# Designing an antibody against a YqzH-like protein

The target was a YqzH-like protein from Bacillaceae: MERNLVKKMIRNCFVQYQHNVESVPLSEEEYEKMAEEVSKVVAQDPASDVFDVVNDVVYEYLSKW

The starting antibody Fv, numbered sequentially along each chain: VH: EVQLQQSGADLVKPGASVKLSCTASGFTSTNLYIHWVKQRPEQGLEWIGRIHLDYINIKYDPKFQGKATITTDTSSNTAYLQLSSLTSEDTAVYYCASYGYGTLFAMGYWGQGTSVTVSS VL: DIQMTQSPASLSASVGETVTITCRASGNIKNRLAWYQQKQGKSPQLLVYSASKLADGVPSRFSGSGSGTQYSLKINSLQPEDFGSYYCQHSFNSPQTFGGGTKLEIK

A model of the two together, with the target as the first chain:
């Protein structure tokens, strides 16, 4: 899975939750960590839907607010 | 103002097909999911499937595989639900829905519903 | 696939009473549960998301709770406008199935 595509999916997920990219309070380090987490899950289960995995990772981040 | 506008009611014969539409307005882009939900008369809600309009990523409940086909026209923020080989079991109101802003993947926006009646 | 078992299927109550509706998931859905109200002839409306968070404009007499596989919707001090049908739904994965519904009727 291409890392830049995964990052774009993460950004789009935050935008769907009414954040634009410029207002999302993510450091580049947090962003990379989320992308790495998505990539790990997809690698461990190739039958997984990357869209569901991205939504799950972003959900866990946002649910702490 | 966010709205999901659905196509009008249909009266159709058994064995035919019908194609329902759901047009999203007030969203800033095609970066959204459209879900389809069935409700038979006096019955509960059944999730049919969903599509992400930008990526054309589609998922169905397995019990609607072969019955329902979800498609999109991204130029008009429209999702379609096609129902094939119609029977009396397909008589229902069909809703489209999308995630609400700030609701963590809960369906905050609903269309008005489209009634499909299958009769001889 | 995760199945949602909602109970009771129907419930009679008087204005001013407190009622509780439950949903049980066949697997852990990690609080990714929503509650909807549907009045006769109308589209569903979101009440609760993330198991316990009220949607905008929902009266505080509604509350959601639960975790893992077991979730509840509580309606304190029922009002005439609260009678209708209620549905839970999970969003943990696809298919995002609904519970069977609860029809709340005036006694």

All structures and binding outcomes here are computational predictions, not laboratory measurements.

## Candidate 1: heavy Y33F and N57H

Heavy Y33F and N57H were expected to help, and became the baseline. Heavy Phe33 packed against target Phe51, which the tyrosine had only grazed. Heavy His57 kept the asparagine's contact with Phe51 and added a hydrogen bond to target Asp49. Histidine's polar ring plausibly suits a spot where an aromatic and an acid meet.

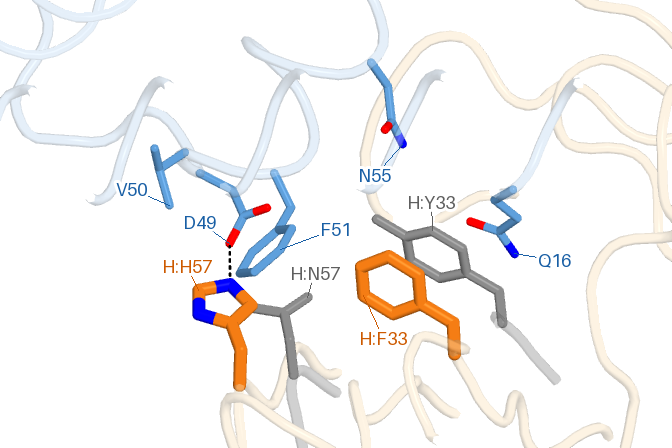
Heavy N57H and Y33F near target Asp49 and Phe51, with old side chains gray, new ones orange and target residues blue. The close-ups each come from a single predicted structure, whose polar contacts are dashed; the description keeps to bonds found in a majority of the models.

## Candidate 2: heavy N31G and Y99V

Heavy N31G with Y99V was expected to hurt. Glycine gave up heavy Asn31's packing and hydrogen bond with target Asn12, while heavy Val99 touched target Tyr17 instead of Gln16. The smaller residues probably covered this helix less well.

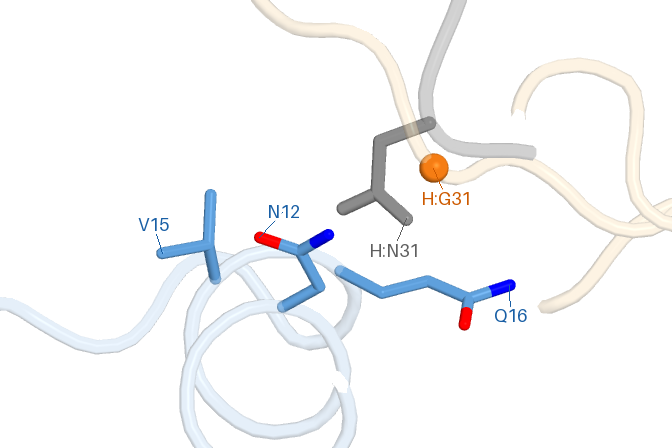
Heavy N31G near target Asn12, Val15 and Gln16.

## Candidate 3: heavy Y101L, light R32V, S50Q and S94T

Combining heavy Y101L with light R32V, S50Q and S94T was expected to hurt badly. The complex could not be modelled reliably. In the baseline, light Arg32 formed salt bridges with target Asp56 and Glu60, which valine cannot do, and light Ser50 and Ser94 hydrogen-bonded to target Tyr59 and Asp52, respectively.

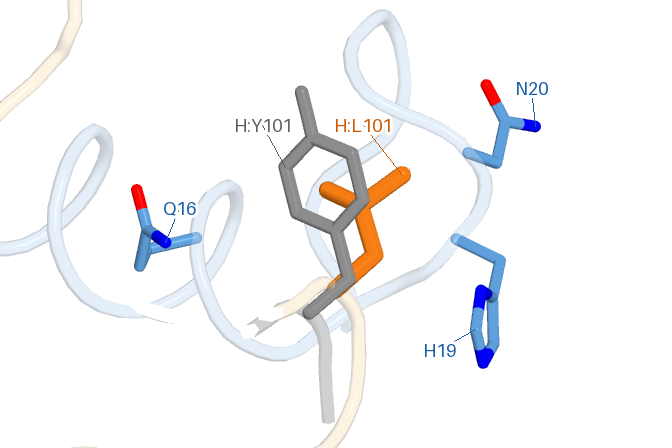
Heavy Y101L near target Gln16, His19 and Asn20.

## Candidate 4: heavy H57F and light F92W

Heavy H57F and light F92W were expected to hurt severely, leaving no trustworthy binding geometry. Phenylalanine cannot make heavy His57's hydrogen bond to target Asp49. Alternatively, tryptophan may have been too bulky at light 92, previously on the fringe near target Asp56.

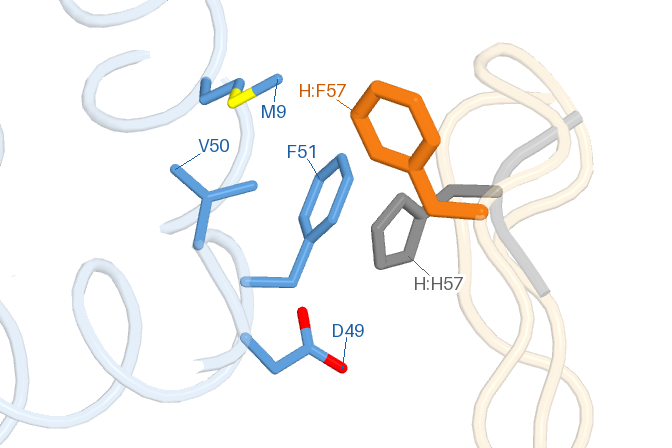
Heavy H57F near target Asp49 and Phe51.

## Candidate 5: heavy K59H and Y101N

The pair heavy K59H and Y101N was expected to help, and was carried forward. Heavy Lys59 had merely rested against target Asp49. Histidine added a hydrogen bond, and nearby heavy His57 now packed against that aspartate too. Heavy Asn101 touched target His19 as the tyrosine had, so Asp49 offered the likelier explanation.

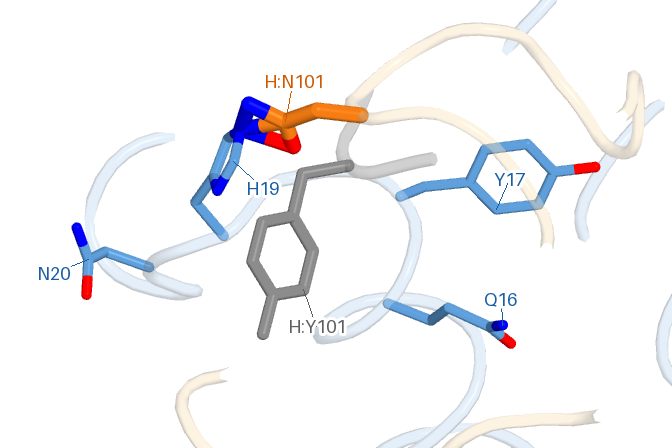
Heavy Y101N near target Gln16, Tyr17 and His19.

## Candidate 6: heavy F33Y and H57N

Heavy F33Y and H57N, restoring the starting residues, were expected to hurt greatly. Heavy Tyr33 kept target Phe51 and gained contact with Gln16, but heavy Asn57 lost hold of target Asp49, and heavy His59 no longer packed there. The new contacts apparently could not compensate.

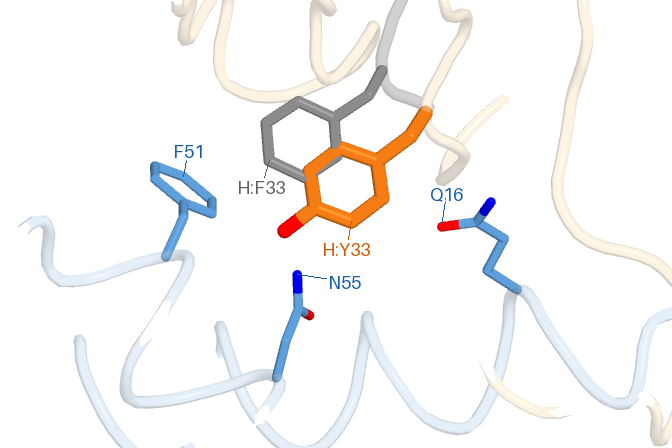
Heavy F33Y near target Gln16, Phe51 and Asn55.

## Candidate 7: heavy R50L and light R32P

With heavy R50L and light R32P, the change was expected to hurt badly, and no reliable complex emerged. Heavy Arg50 had formed salt bridges with target Asp49 and Asp52, and light Arg32 with target Asp56 and Glu60. Neutral replacements probably left this acidic stretch without charge partners.

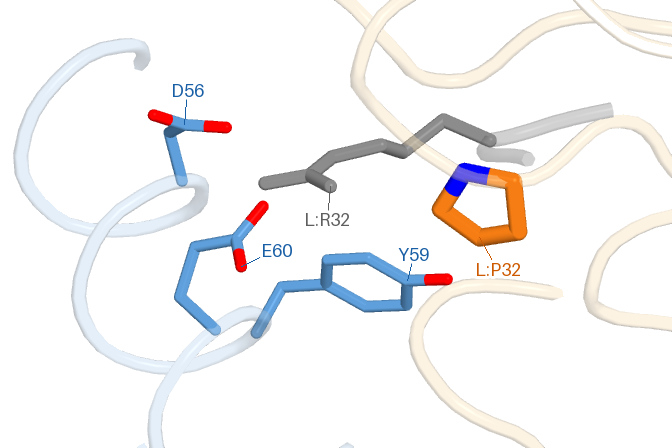
Light R32P near target Asp56, Tyr59 and Glu60.

## Candidate 8: heavy Y99F, L104F and F105Y, light N93E

Heavy Y99F, L104F and F105Y plus light N93E were expected to hurt considerably. Heavy Phe104 kept leucine's partners, but heavy Tyr105 lost target Cys13 and Tyr59 while hydrogen-bonding to the Phe51 backbone. Its hydroxyl may have suited this largely nonpolar site poorly. Heavy Phe99 drew back from target Gln16, and light Glu93 from the like-charged target Asp52.

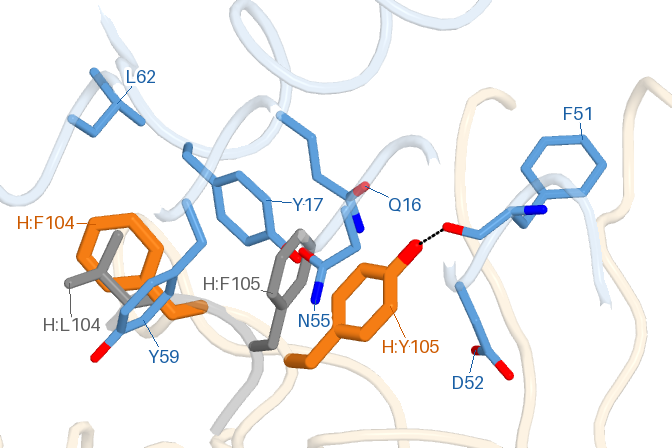
Heavy F105Y and L104F near target Tyr17, Phe51, Asn55, Tyr59 and Leu62.

## Candidate 9: heavy R50L, light K30H, N31Y and R32G

Heavy R50L alongside light K30H, N31Y and R32G was expected to hurt severely. The antibody's placement became uncertain. Losing both arginines and their salt bridges was again the likely cause, though light Asn31, whose backbone had hydrogen-bonded to target Tyr59, also changed.

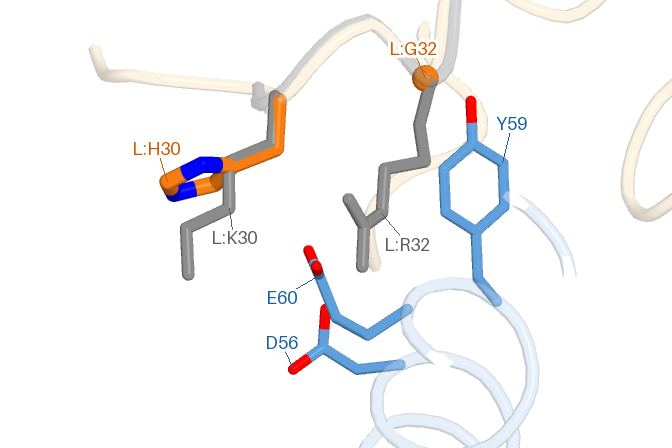
Light R32G and K30H, laid onto the baseline's pose, near target Asp56, Tyr59 and Glu60.

## Candidate 10: heavy N31Y and light R32K

Together, heavy N31Y and light R32K were expected to hurt a great deal. Heavy Tyr31 packed against target Asn12 without asparagine's hydrogen bond. Light Lys32 kept the salt bridge to target Asp56 but lost Glu60 and the hydrogen bond to Asp56's backbone. Lysine's single amino group may be a poor stand-in for arginine's broad guanidinium.

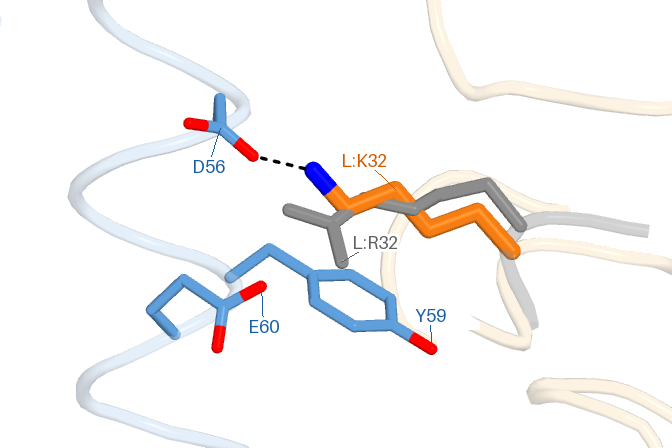
Light R32K near target Asp56, Tyr59 and Glu60.

## Candidate 11: heavy N101F and light F92Y

Heavy N101F and light F92Y were expected to make little difference, so the baseline stood. Heavy 101 still touched target His19, and light 92 still only brushed target Asp56. Both positions seemed to allow some variety.

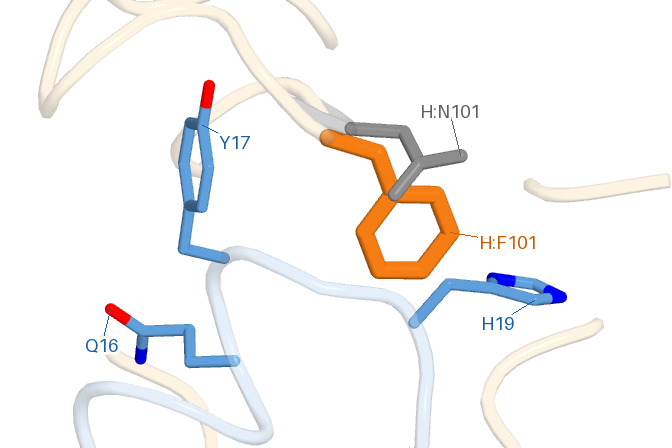
Heavy N101F near target Gln16, Tyr17 and His19.

## Candidate 12: heavy F33K and R50N, light F92H and S94P

Heavy F33K and R50N with light F92H and S94P were expected to hurt badly. No dependable structure resulted. The substitutions removed the ring against target Phe51, heavy Arg50's charge, and light Ser94's backbone and side-chain hydrogen bonds to target Asp52. Proline can donate neither bond.

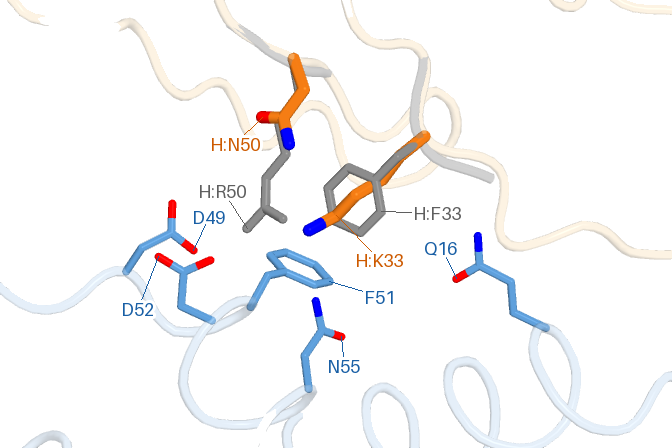
Heavy F33K and R50N, laid onto the baseline's pose, near target Asp49, Phe51 and Asp52.

## Candidate 13: heavy N31Y, L32Y and Y55W, light K30H

Heavy N31Y, L32Y and Y55W plus light K30H were expected to help, and formed the new baseline. Heavy Trp55 kept target Met9 and Phe51 and reached Leu5 and Lys8, while heavy Tyr31 spread across target Asn12 and Val15. Both gave up hydrogen bonds to Asn12, suggesting that broader packing mattered more here. Heavy Tyr32 and light His30 stayed peripheral.

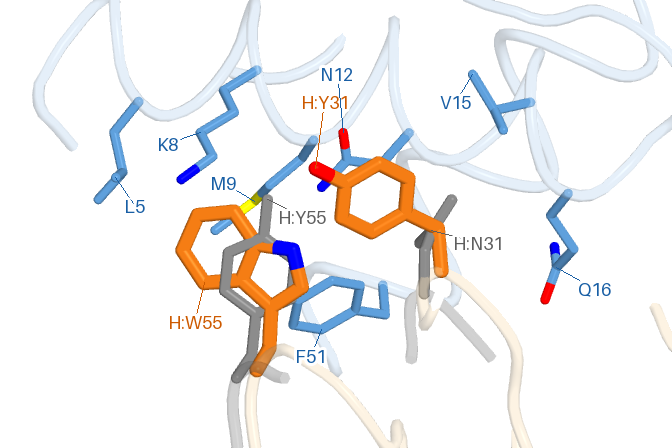
Heavy Y55W and N31Y near target Leu5, Lys8, Met9, Asn12, Val15 and Phe51.

## Candidate 14: heavy L104Y and light R32K

Pairing heavy L104Y with light R32K was expected to hurt greatly. Heavy Tyr104 kept target Tyr17, Tyr59 and Leu62, and light Lys32 retained both salt bridges. However, hydrogen bonds from light 32 to target Asp56's backbone and from light Asn31 to target Tyr59 disappeared. Charge alone may not suffice, or the larger ring may have disturbed the fit.

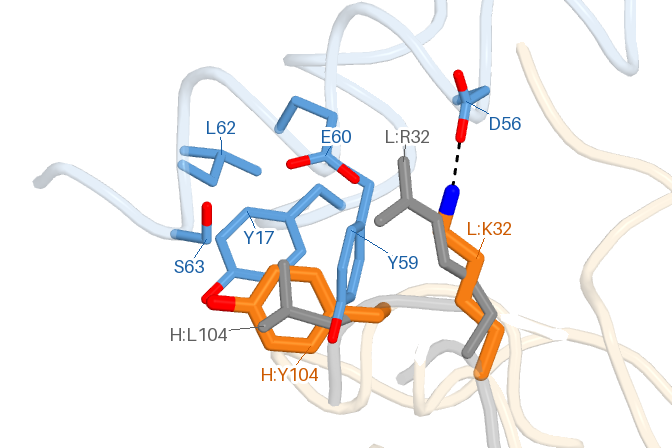
Light R32K and heavy L104Y near target Tyr17, Asp56, Tyr59, Glu60 and Leu62.

## Candidate 15: heavy Y32N and light N93K

Heavy Y32N and light N93K were expected to hurt. Heavy Asn32 gained packing against target Gln16, but its neighbor Tyr31 lost target Val15. Light Lys93 touched target Asp52 as asparagine had, without forming a salt bridge. The contacts explained the decline only partly.

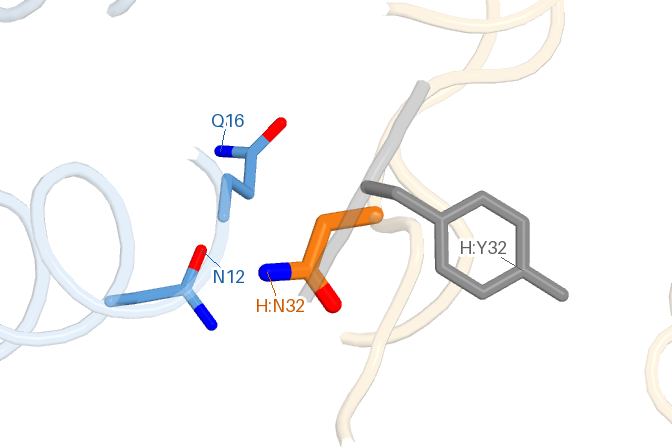
Heavy Y32N near target Asn12 and Gln16.

## Candidate 16: heavy F33P, H57N and F105N, light F92Y

The set of heavy F33P, H57N and F105N with light F92Y was expected to hurt severely. Heavy Pro33 traded target Phe51 for Gln16, and heavy Asn57 lost target Asp49. Heavy Asn105 touched target Tyr17 and Tyr59 but left Cys13, Asn55 and Val58, probably being too small and polar. Light Tyr92 made no lasting contact.

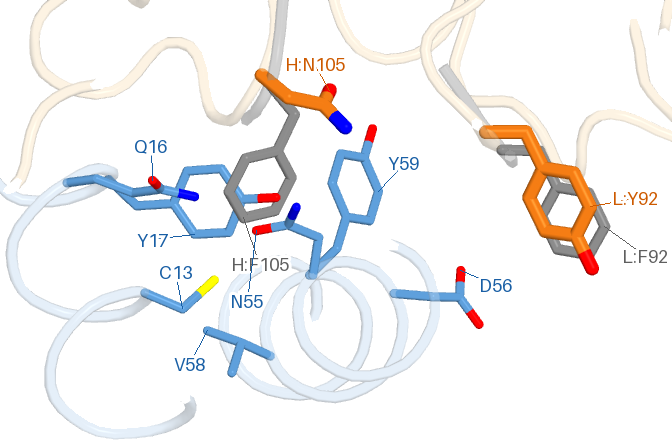
Heavy F105N and light F92Y near target Cys13, Tyr17, Asn55, Asp56, Val58 and Tyr59.

## Candidate 17: heavy Y31F and T103S, light R32I and S50L

Heavy Y31F and T103S with light R32I and S50L were expected to hurt badly, giving no credible complex. The heavy substitutions were conservative. More likely culprits were the greasy light-chain replacements, unable to pair with target Asp56 and Glu60 or hydrogen-bond through their side chains to Tyr59.

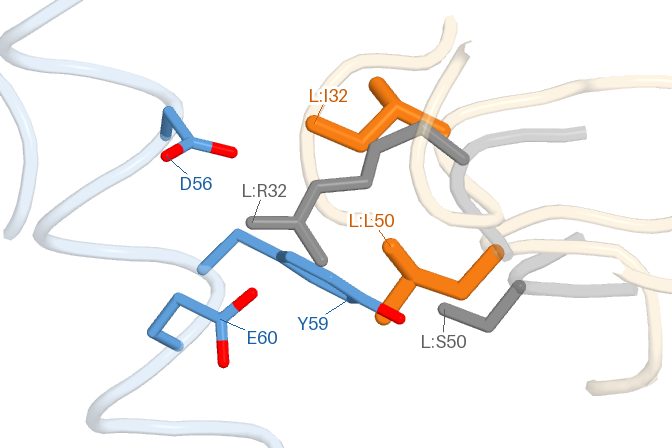
Light R32I and S50L near target Asp56, Tyr59 and Glu60.

## Candidate 18: heavy F33L and H52M

Heavy F33L and H52M were expected to hurt substantially. Both still touched target Phe51, with Leu33 adding target Gln16 and Met52 adding target Asn12. Yet heavy Trp55 lost target Phe51, Tyr31 lost target Val15, and His57 stopped packing against target Asp49. Replacing flat rings with aliphatic chains may have unsettled the neighbors.

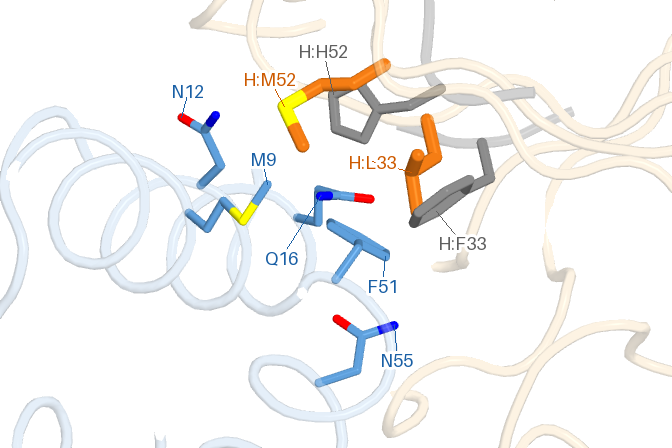
Heavy F33L and H52M near target Asn12, Gln16 and Phe51.

## The final design

Candidate 13, which built on candidates 1 and 5, was best overall and was predicted to bind far better than the starting antibody.

Its sequence: VH: EVQLQQSGADLVKPGASVKLSCTASGFTSTYYFIHWVKQRPEQGLEWIGRIHLDWIHIHYDPKFQGKATITTDTSSNTAYLQLSSLTSEDTAVYYCASYGNGTLFAMGYWGQGTSVTVSS VL: DIQMTQSPASLSASVGETVTITCRASGNIHNRLAWYQQKQGKSPQLLVYSASKLADGVPSRFSGSGSGTQYSLKINSLQPEDFGSYYCQHSFNSPQTFGGGTKLEIK

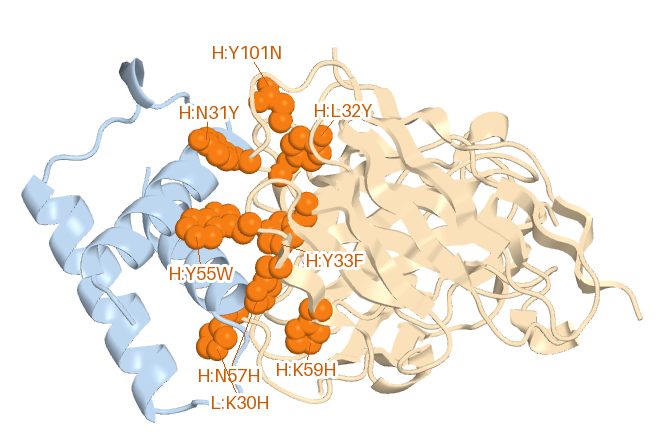
The final complex, with the target pale blue, the antibody pale orange and side chains that differ from the start as orange spheres.

## What this target wants

Substitutions always came in groups, so preferences at single positions are inferences.

Along target Asp49, Asp52, Asp56 and Glu60, the predictions favor arginines at heavy 50 and light 32. They also favor hydrogen-bond partners: histidines at heavy 57 and 59 for Asp49, serine at light 94 for Asp52, and light Ser50 and Asn31 for target Tyr59.

Around target Phe51 and the first helix, they favor rings: heavy Phe33, His52, Trp55 and Tyr31. Heavy Leu104 and Phe105 supply nonpolar packing around target Cys13, Tyr17, Val58, Tyr59 and Leu62. Heavy 101 and light 92 appear more forgiving.

The predictions argue against replacing either arginine, even with lysine at light 32, against aromatics at heavy 104 or polar groups at heavy 105, and against gaining new contacts at the cost of the hold on Asp49 and Phe51.